Side-chain swaps in a minibinder against a helix-turn-helix protein

The site on this helix-turn-helix target mixes small nonpolar side chains with exposed backbone, amides and charges. A binder has to cover the greasy parts while leaving each polar group either a partner or access to water. The candidate here is a 65-residue minibinder with two helices.

Target sequence: MYPKITLAAARVNAGLTQEEAAKLIGVSKATLQNYEAGKTVPNWEIVHRIEETYHFPIDFIFLSSNSLLAKNEKGGTTNGQPNRL

Starting binder: SMSKEELKDDIKDMINALKEQIEVLIEQIKEGPKSLEDLIQIILGIIFIPRLINKIIEKIKELLQ

The two are predicted to dock like this:
């Protein structure tokens, strides 16, 4: 199933800049940028804060869903399976 | 109040996020729906785009005041 919503789009929909979102989530701006680019995978605690901060079900976010759903199996293993264009 | 340079950077980021989301939607349309679920996903994506545009417009209004 192809994703409909990117992590960056979910943040913009919440009305947040990267700096504002990073502060509320508790990570650096650079770390959030890496999450949005698909370079790193947020752990379970960060995923929870993202869902609370954006008020948007994480299950509908593709890049995060593929990488974040792997948390149930490995506890935050990064494998960087980014969206293919 | 925020500096205009920071606000311009924020708007550029928001426009990039919108562009990426539109590219995802275009690829889904080009492949074509192969099921009812695929069609529903395309329709939901179409609905989401105006929401992003409205958020960008609100940020642009802040820049212009």
């Amino acid at each position: 199933m192809y994703p409909k919503i990117t992590l960056a789009a979910a943040r913009v929909n919440a009305g947040l800049t990267q700096e504002e979102a990073a502060k509320l989530i508790g990570v650096s701006k650079a770390t959030l940028q890496n999450y949005e680019a698909g370079k790193t995978v947020p752990n379970w605690e960060i995923v929870h804060r993202i869902e609370e901060t954006y008020h948007f079900p994480i299950d509908f976010i593709f890049l995060s869903s593929n990488s974040l759903l792997a948390k149930n199996e490995k506890g935050g293993t990064t494998n960087g399976q980014p969206n293919r264009l | 109040s925020m500096s205009k340079e920071e606000l311009k950077d924020d708007i550029k980021d928001m426009i990039n996020a919108l562009k990426e989301q539109i590219e995802v939607l275009i690829e889904q349309i080009k492949e074509g729906p192969k099921s009812l679920e695929d069609l529903i996903q395309i329709i939901l994506g179409i609905i989401f785009i105006p929401r992003l545009i409205n958020k960008i417009i609100e940020k642009i209004k802040e820049l212009l005041q």

Every structure and binding effect below is a computed estimate, plausible perhaps, but not measured. Each mutant is made from and compared with the parent sequence, meaning the best design so far.

1. Problem: Binder Gln21, in helix 1, hydrogen-bonds to the backbone of target Lys4 and Thr6 and rests against Ile5 and Ala9. If Q21L goes into the binder, is the modelled complex more or less stable? Solution: Less stable, so the parent stays. The mutant cannot be placed reliably on the target. Leucine is similar in size but has no side-chain amide, which probably leaves those backbone groups without a partner.

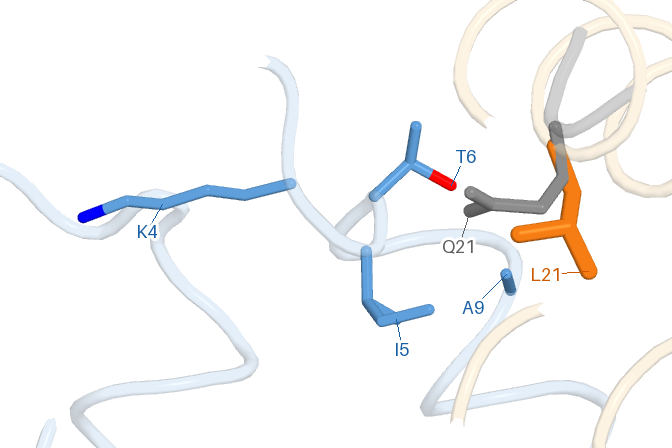
Q21L near target Lys4, Ile5, Thr6 and Ala9, with the old side chain gray, the new one orange and target residues blue. Only one of the repeated predictions is pictured each time, with dashes for its possible hydrogen bonds; a bond that most other predictions lack is treated as absent in the text.

2. Problem: Binder Glu23, in helix 1, has no consistent target contact, and Glu37, in helix 2, only grazes target Met1. For E23Y with E37P, in which direction does predicted binding move? Solution: There is no clear change, and neither swap is kept. Tyr23 finds no steady partner and Pro37 still grazes Met1, suggesting that both positions are peripheral.

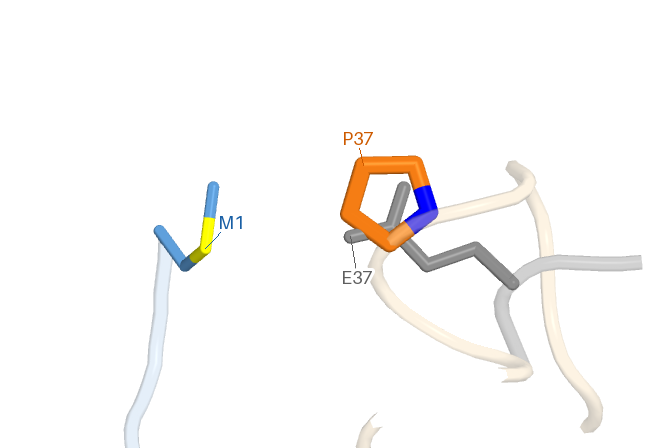
E37P beside target Met1.

3. Problem: Binder Lys55, in helix 2, lies against target Val12 and Asn13. The claim is that K55M is predicted to bind better than the parent sequence. Agree or disagree? Solution: Disagree; it is predicted to bind worse and is dropped. No dependable binding arrangement emerges. Methionine keeps a long chain, so lysine's charged tip may be what suits this partly polar spot.

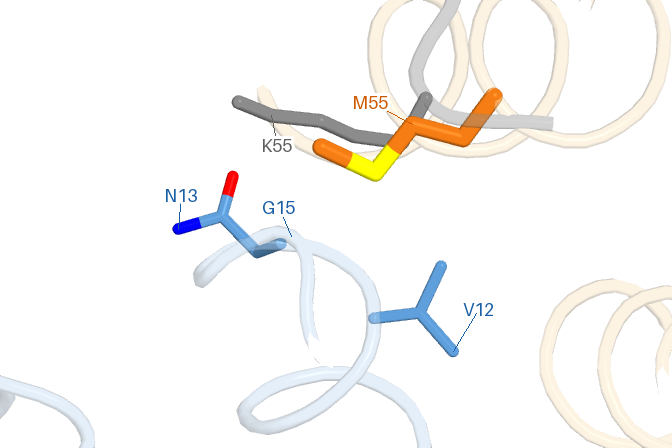
K55M with target Val12, Asn13 and Gly15.

4. Problem: Binder Phe48, in helix 2, covers target Ile5, Ala9, Asn13 and Phe56. Is F48S expected to gain or lose affinity? Solution: It is expected to lose a great deal, and the parent stays. The mutant's position on the target is uncertain. A small, polar serine presumably cannot cover this largely nonpolar patch.

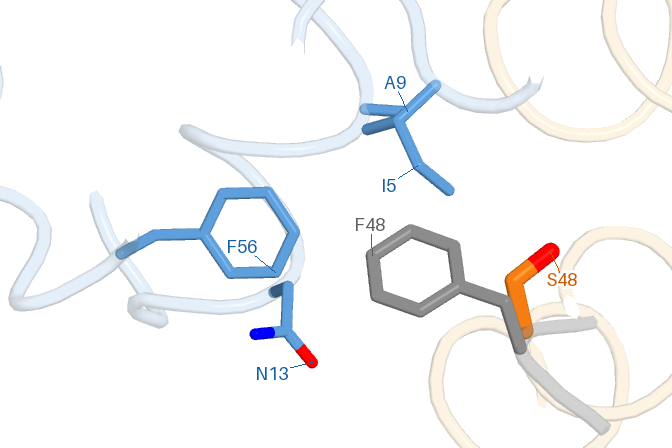
F48S, overlaid on the parent pose, with target Ile5, Ala9, Asn13 and Phe56.

5. Problem: Binder Ala17, in helix 1, meets target Ala8, while binder Leu52, in helix 2, meets target Ala9, Val12 and Asn13. Summarise the predicted consequence of A17F with L52F. Solution: Greatly reduced binding, so both swaps are discarded. There is no trustworthy model of the new contacts. The rings may be too bulky where the helices approach the target closely, though either swap could be responsible.

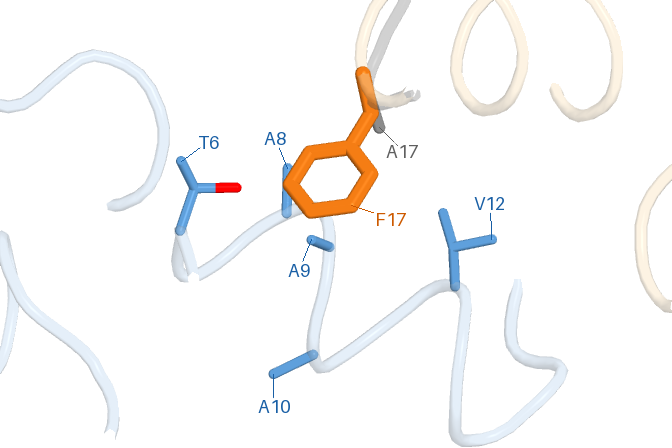
A17F, overlaid on the parent pose, with target Thr6, Ala8, Ala9, Ala10 and Val12.

6. Problem: Binder Lys34, in the loop, has no steady partner, and Phe48 covers target Ile5, Ala9, Asn13 and Phe56. If K34E and F48I go in together, is the modelled complex more or less stable? Solution: Far more stable, and this becomes the parent sequence. Glu34 makes no lasting contact, while Ile48 keeps the old partners except Ala9. Binder Leu44 gains target Ile5, and binder Gln21 loses its hydrogen bond to the target Lys4 backbone. Isoleucine apparently supplies enough nonpolar bulk, and the charge reversal might act at a distance, but their contributions cannot be separated.

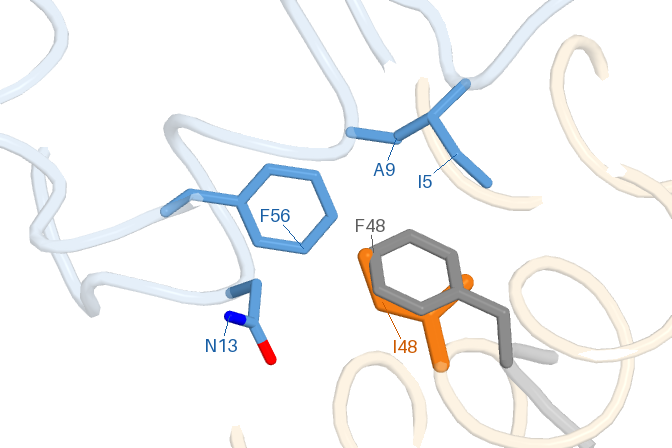
F48I with target Ile5, Ala9, Asn13 and Phe56.

7. Problem: Binder Ile47, in helix 2, makes no regular contact with the target. For I47P, indicate the direction of any change in predicted binding. Solution: Upward, and Pro47 joins the parent sequence. It has no steady contact either, but the binder shifts on the target. Binder Asp10 gains a salt bridge to target Lys29, binder Gln41 reaches target Pro3, and binder Leu44 trades target Ile5 for Met1. Binder Gln28 loses its packing and backbone hydrogen bond with target Pro3. Proline lacks the backbone NH that a regular helix uses, so it may bend helix 2 into a better fit.

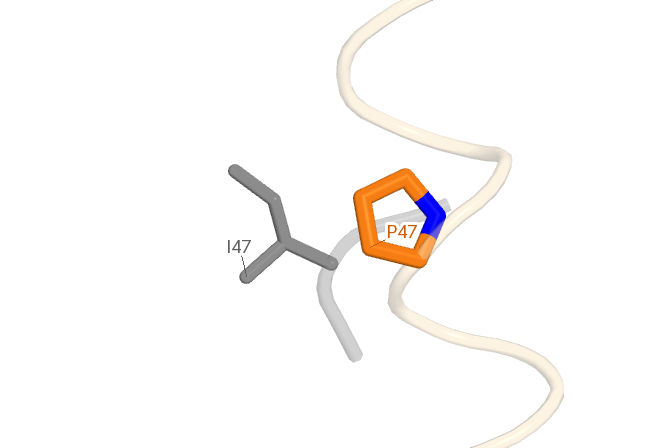
I47P, with no target residue close enough to be drawn.

8. Problem: Binder Ile49, in helix 2, also lacks a steady target partner. The claim is that I49V improves predicted binding. Agree or disagree? Solution: Disagree; it is about equal and is not kept. Val49 likewise has no partner. Binder Val24 and Gln28 gain contact with target Lys4, while binder Asp10, Lys55 and Lys59 lose target Lys29, Asn13 and Thr17, respectively. These changes may roughly cancel.

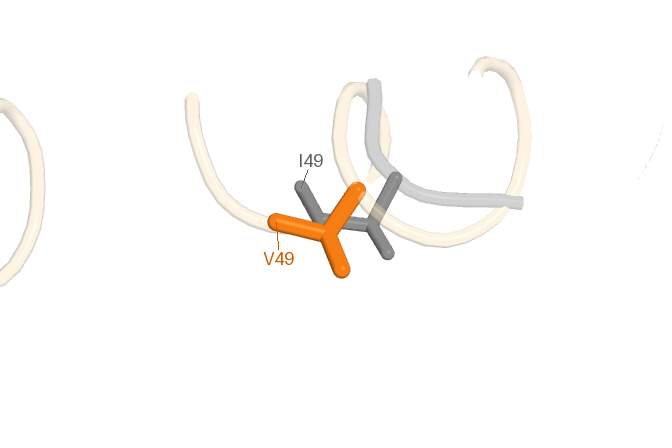
I49V, with no target residue near enough to appear.

9. Problem: In binder helix 2, Arg51 hydrogen-bonds to target Asn13, and Leu52 sits against the target helix around Val12. Is R51M with L52R expected to gain or lose affinity? Solution: It is expected to lose heavily, so the parent stays. No reliable complex is predicted. Methionine gives up arginine's hydrogen-bond donors, and Arg52 brings charge to a mostly nonpolar surface. Either could account for the loss.

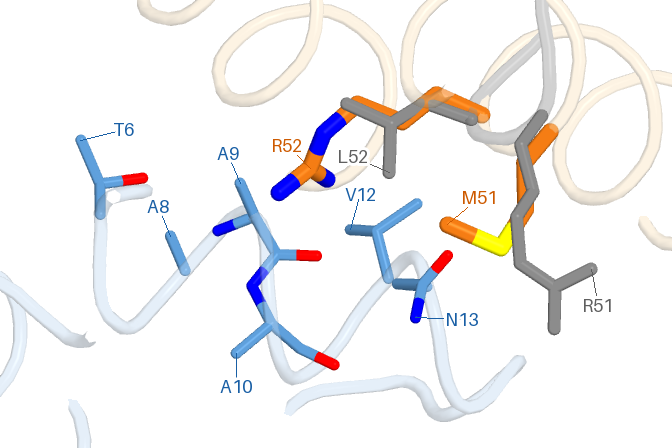
L52R and R51M, overlaid on the parent pose, with target Thr6, Ala8, Ala9, Ala10, Val12 and Asn13.

10. Problem: Binder Leu44, in helix 2, now touches target Met1 and Pro3. Summarise the predicted consequence of L44I. Solution: Sharply reduced binding, and leucine is retained. Ile44 touches the same residues, so the contacts do not explain the result. Branching closer to the backbone might disturb the helix or its fit.

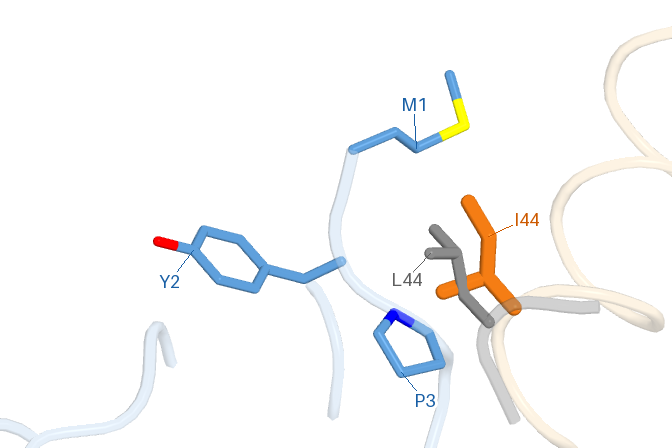
L44I with target Met1, Tyr2 and Pro3.

11. Problem: Binder Val24, in helix 1, just brushes target Thr6 and Phe62, and binder Ile48 now rests on target Pro3 and Ile5. If V24I and I48F go in, is the modelled complex more or less stable? Solution: More stable, and both swaps are carried forward. Ile24 meets target Ser65 and Leu68, while Phe48 keeps Pro3 and Ile5 and adds target Asn13. Binder Gln41 gains packing against target Lys4, binder Lys59 hydrogen-bonds to the target Gly15 backbone, and binder Leu52 loses target Ala9. The larger side chains may fill the shifted interface better, though neither earns the credit alone. Phenylalanine's return also cautions against reading mutant 6 as a general preference for isoleucine.

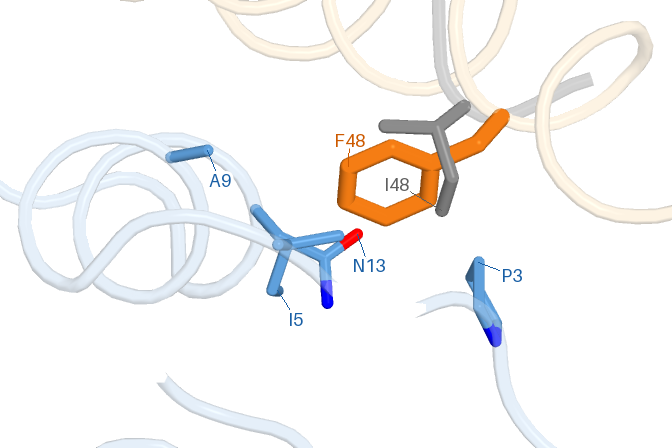
I48F with target Pro3, Ile5, Ala9 and Asn13.

12. Problem: Binder Glu27, in helix 1, leans on target Leu69, and binder Leu44 contacts target Met1, Tyr2 and Pro3. For E27K with L44F, which way does predicted binding move? Solution: Steeply downward, and neither swap is kept. Lys27 has no steady partner and Phe44 retains only Pro3. Binder Leu52 regains target Ala9, but binder Ile24 loses target Ser65 and Leu68, and binder Gln41 loses its hydrogen bond to the target Lys4 backbone. The ring may wedge the surfaces apart, although the charge reversal could also be to blame.

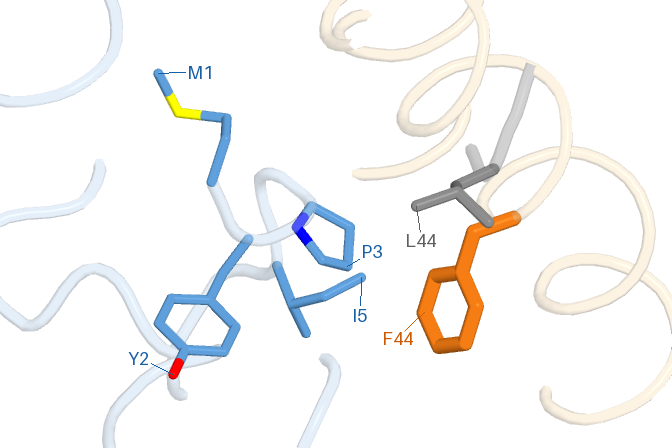
L44F with target Met1, Tyr2, Pro3 and Ile5.

13. Problem: Binder Gln41, in helix 2, hydrogen-bonds to the backbone of target Tyr2 and Lys4 and lies along Pro3 and Lys4. The claim is that Q41M is a better predicted binder than the parent sequence. Agree or disagree? Solution: Disagree; it is predicted to bind worse, so glutamine stays. Met41 touches target Met1, Pro3 and Lys4, and binder Leu52 regains target Ala9, but the hydrogen bonds from position 41 are gone. Extra packing apparently does not repay their loss.

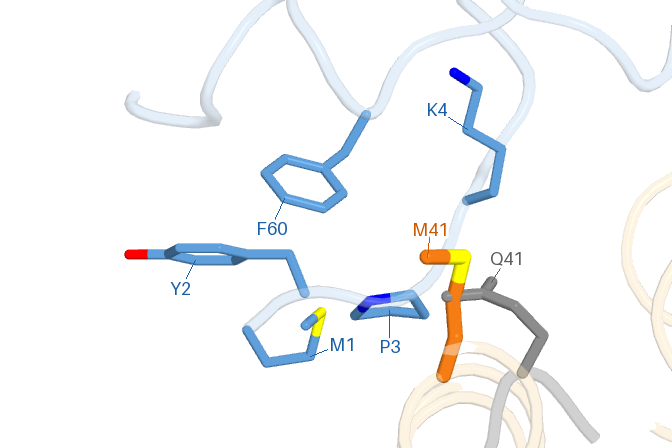
Q41M with target Met1, Tyr2, Pro3, Lys4 and Phe60.

14. Problem: Binder Glu37, in helix 2, now makes only glancing contact with target Lys4. Is E37D expected to gain or lose affinity? Solution: Neither; predicted affinity holds, and the parent stays. Asp37 settles against target Met1. Shortening a side chain while keeping its charge probably matters little at this edge.

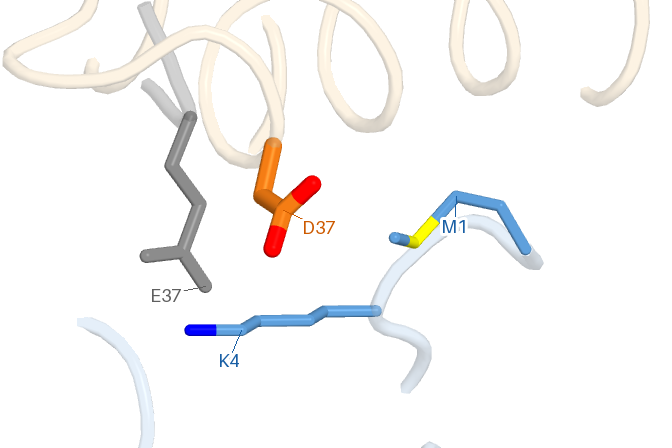
E37D with target Met1 and Lys4.

15. Problem: Binder Phe48 now covers target Pro3, Ile5 and Asn13. Summarise the predicted consequence of F48G. Solution: Greatly reduced binding, and the swap is discarded. Gly48 has no steady contact. Binder Asp13 loses its salt bridge to target Arg11 and hydrogen bond to Gln18, though it also leaves the like-charged target Glu36. Binder Asp10 approaches another like charge, target Glu19. Binder Gln21 gains a hydrogen bond to target Thr6, and binder Leu52 regains target Ala9. As with serine, missing nonpolar bulk is the likely cause, here with effects reaching helix 1.

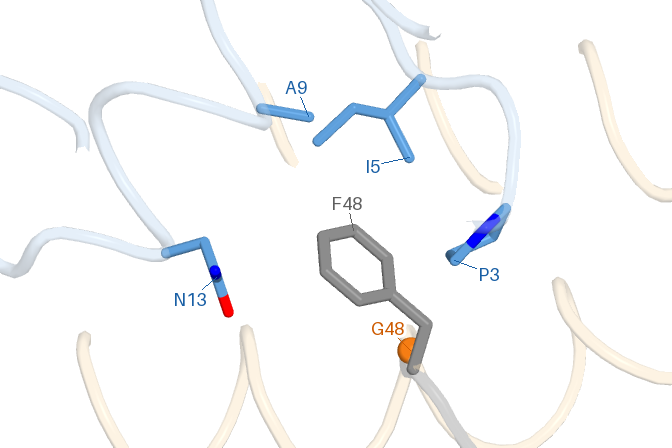
F48G with target Pro3, Ile5, Ala9 and Asn13.

16. Problem: Binder Glu34, in the loop, scarcely reaches target Lys71. If E34D goes in, is the modelled complex more or less stable? Solution: About equally stable, so the parent stays. Asp34 also just skims Lys71, while binder Lys59 trades packing against target Thr17 for Gly15. Either acidic side chain seems to serve here.

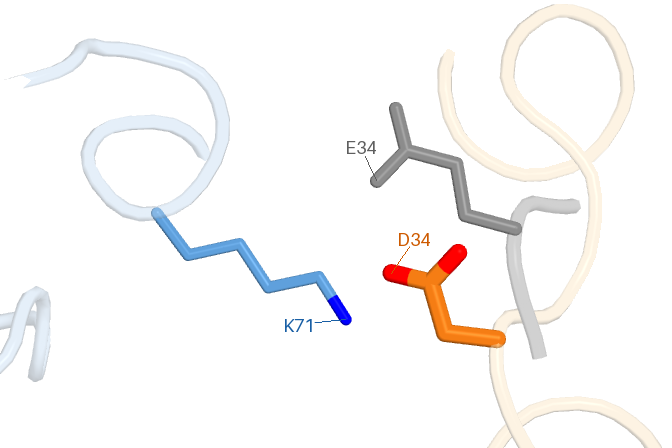
E34D beside target Lys71.

The best design overall is mutant 11, which is predicted to bind far better than the starting binder. It carries V24I, K34E and I47P, with position 48 back at phenylalanine.

Final binder: SMSKEELKDDIKDMINALKEQIEILIEQIKEGPESLEDLIQIILGIPFIPRLINKIIEKIKELLQ

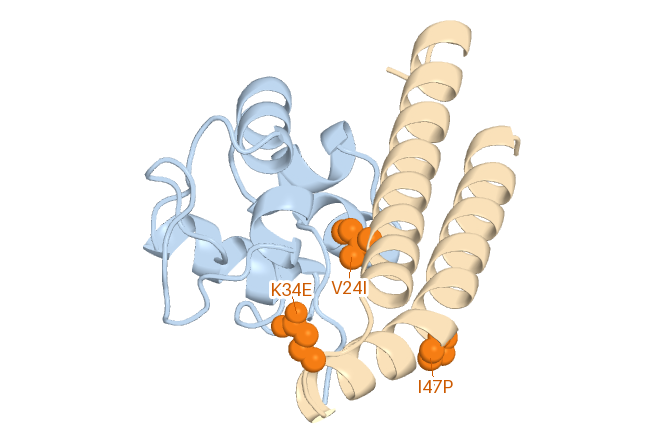
The whole final complex, with the target pale blue, the binder pale orange and side chains that differ from the start as orange spheres.

What does this target want from a binder? The predictions favor a nonpolar centre, with a large hydrophobic side chain at binder position 48 over target Pro3 and Ile5. Phenylalanine and isoleucine both appear there in improved designs. Position 44, against the target's first residues, is selective enough to prefer leucine strongly over its isomer. Keeping binder Ala17 small and Leu52 aliphatic against the target helix, and using Ile24 to reach target Ser65 and Leu68, also look favorable, although that evidence comes from paired swaps.

Around this centre, the predictions favor polar partners: glutamines at binder positions 21 and 41 for the target's exposed backbone, and lysine at 55 beside target Asn13. In the final model, binder Asp10, Asp13 and Lys59 form salt bridges with target Lys29, Arg11 and Glu20, respectively, though no swap tests them directly. Away from the contact face, binder Pro47 is favored, probably for its effect on helix shape, and an acidic residue at 34 may help.

The predictions argue against shrinking position 48 to serine or glycine, putting isoleucine at 44, or replacing binder Gln21, Gln41 or Lys55 with nonpolar chains of similar size. They also disfavor the pairs A17F with L52F, R51M with L52R, and E27K with L44F, each of which brings extra bulk or charge to closely packed parts of the interface.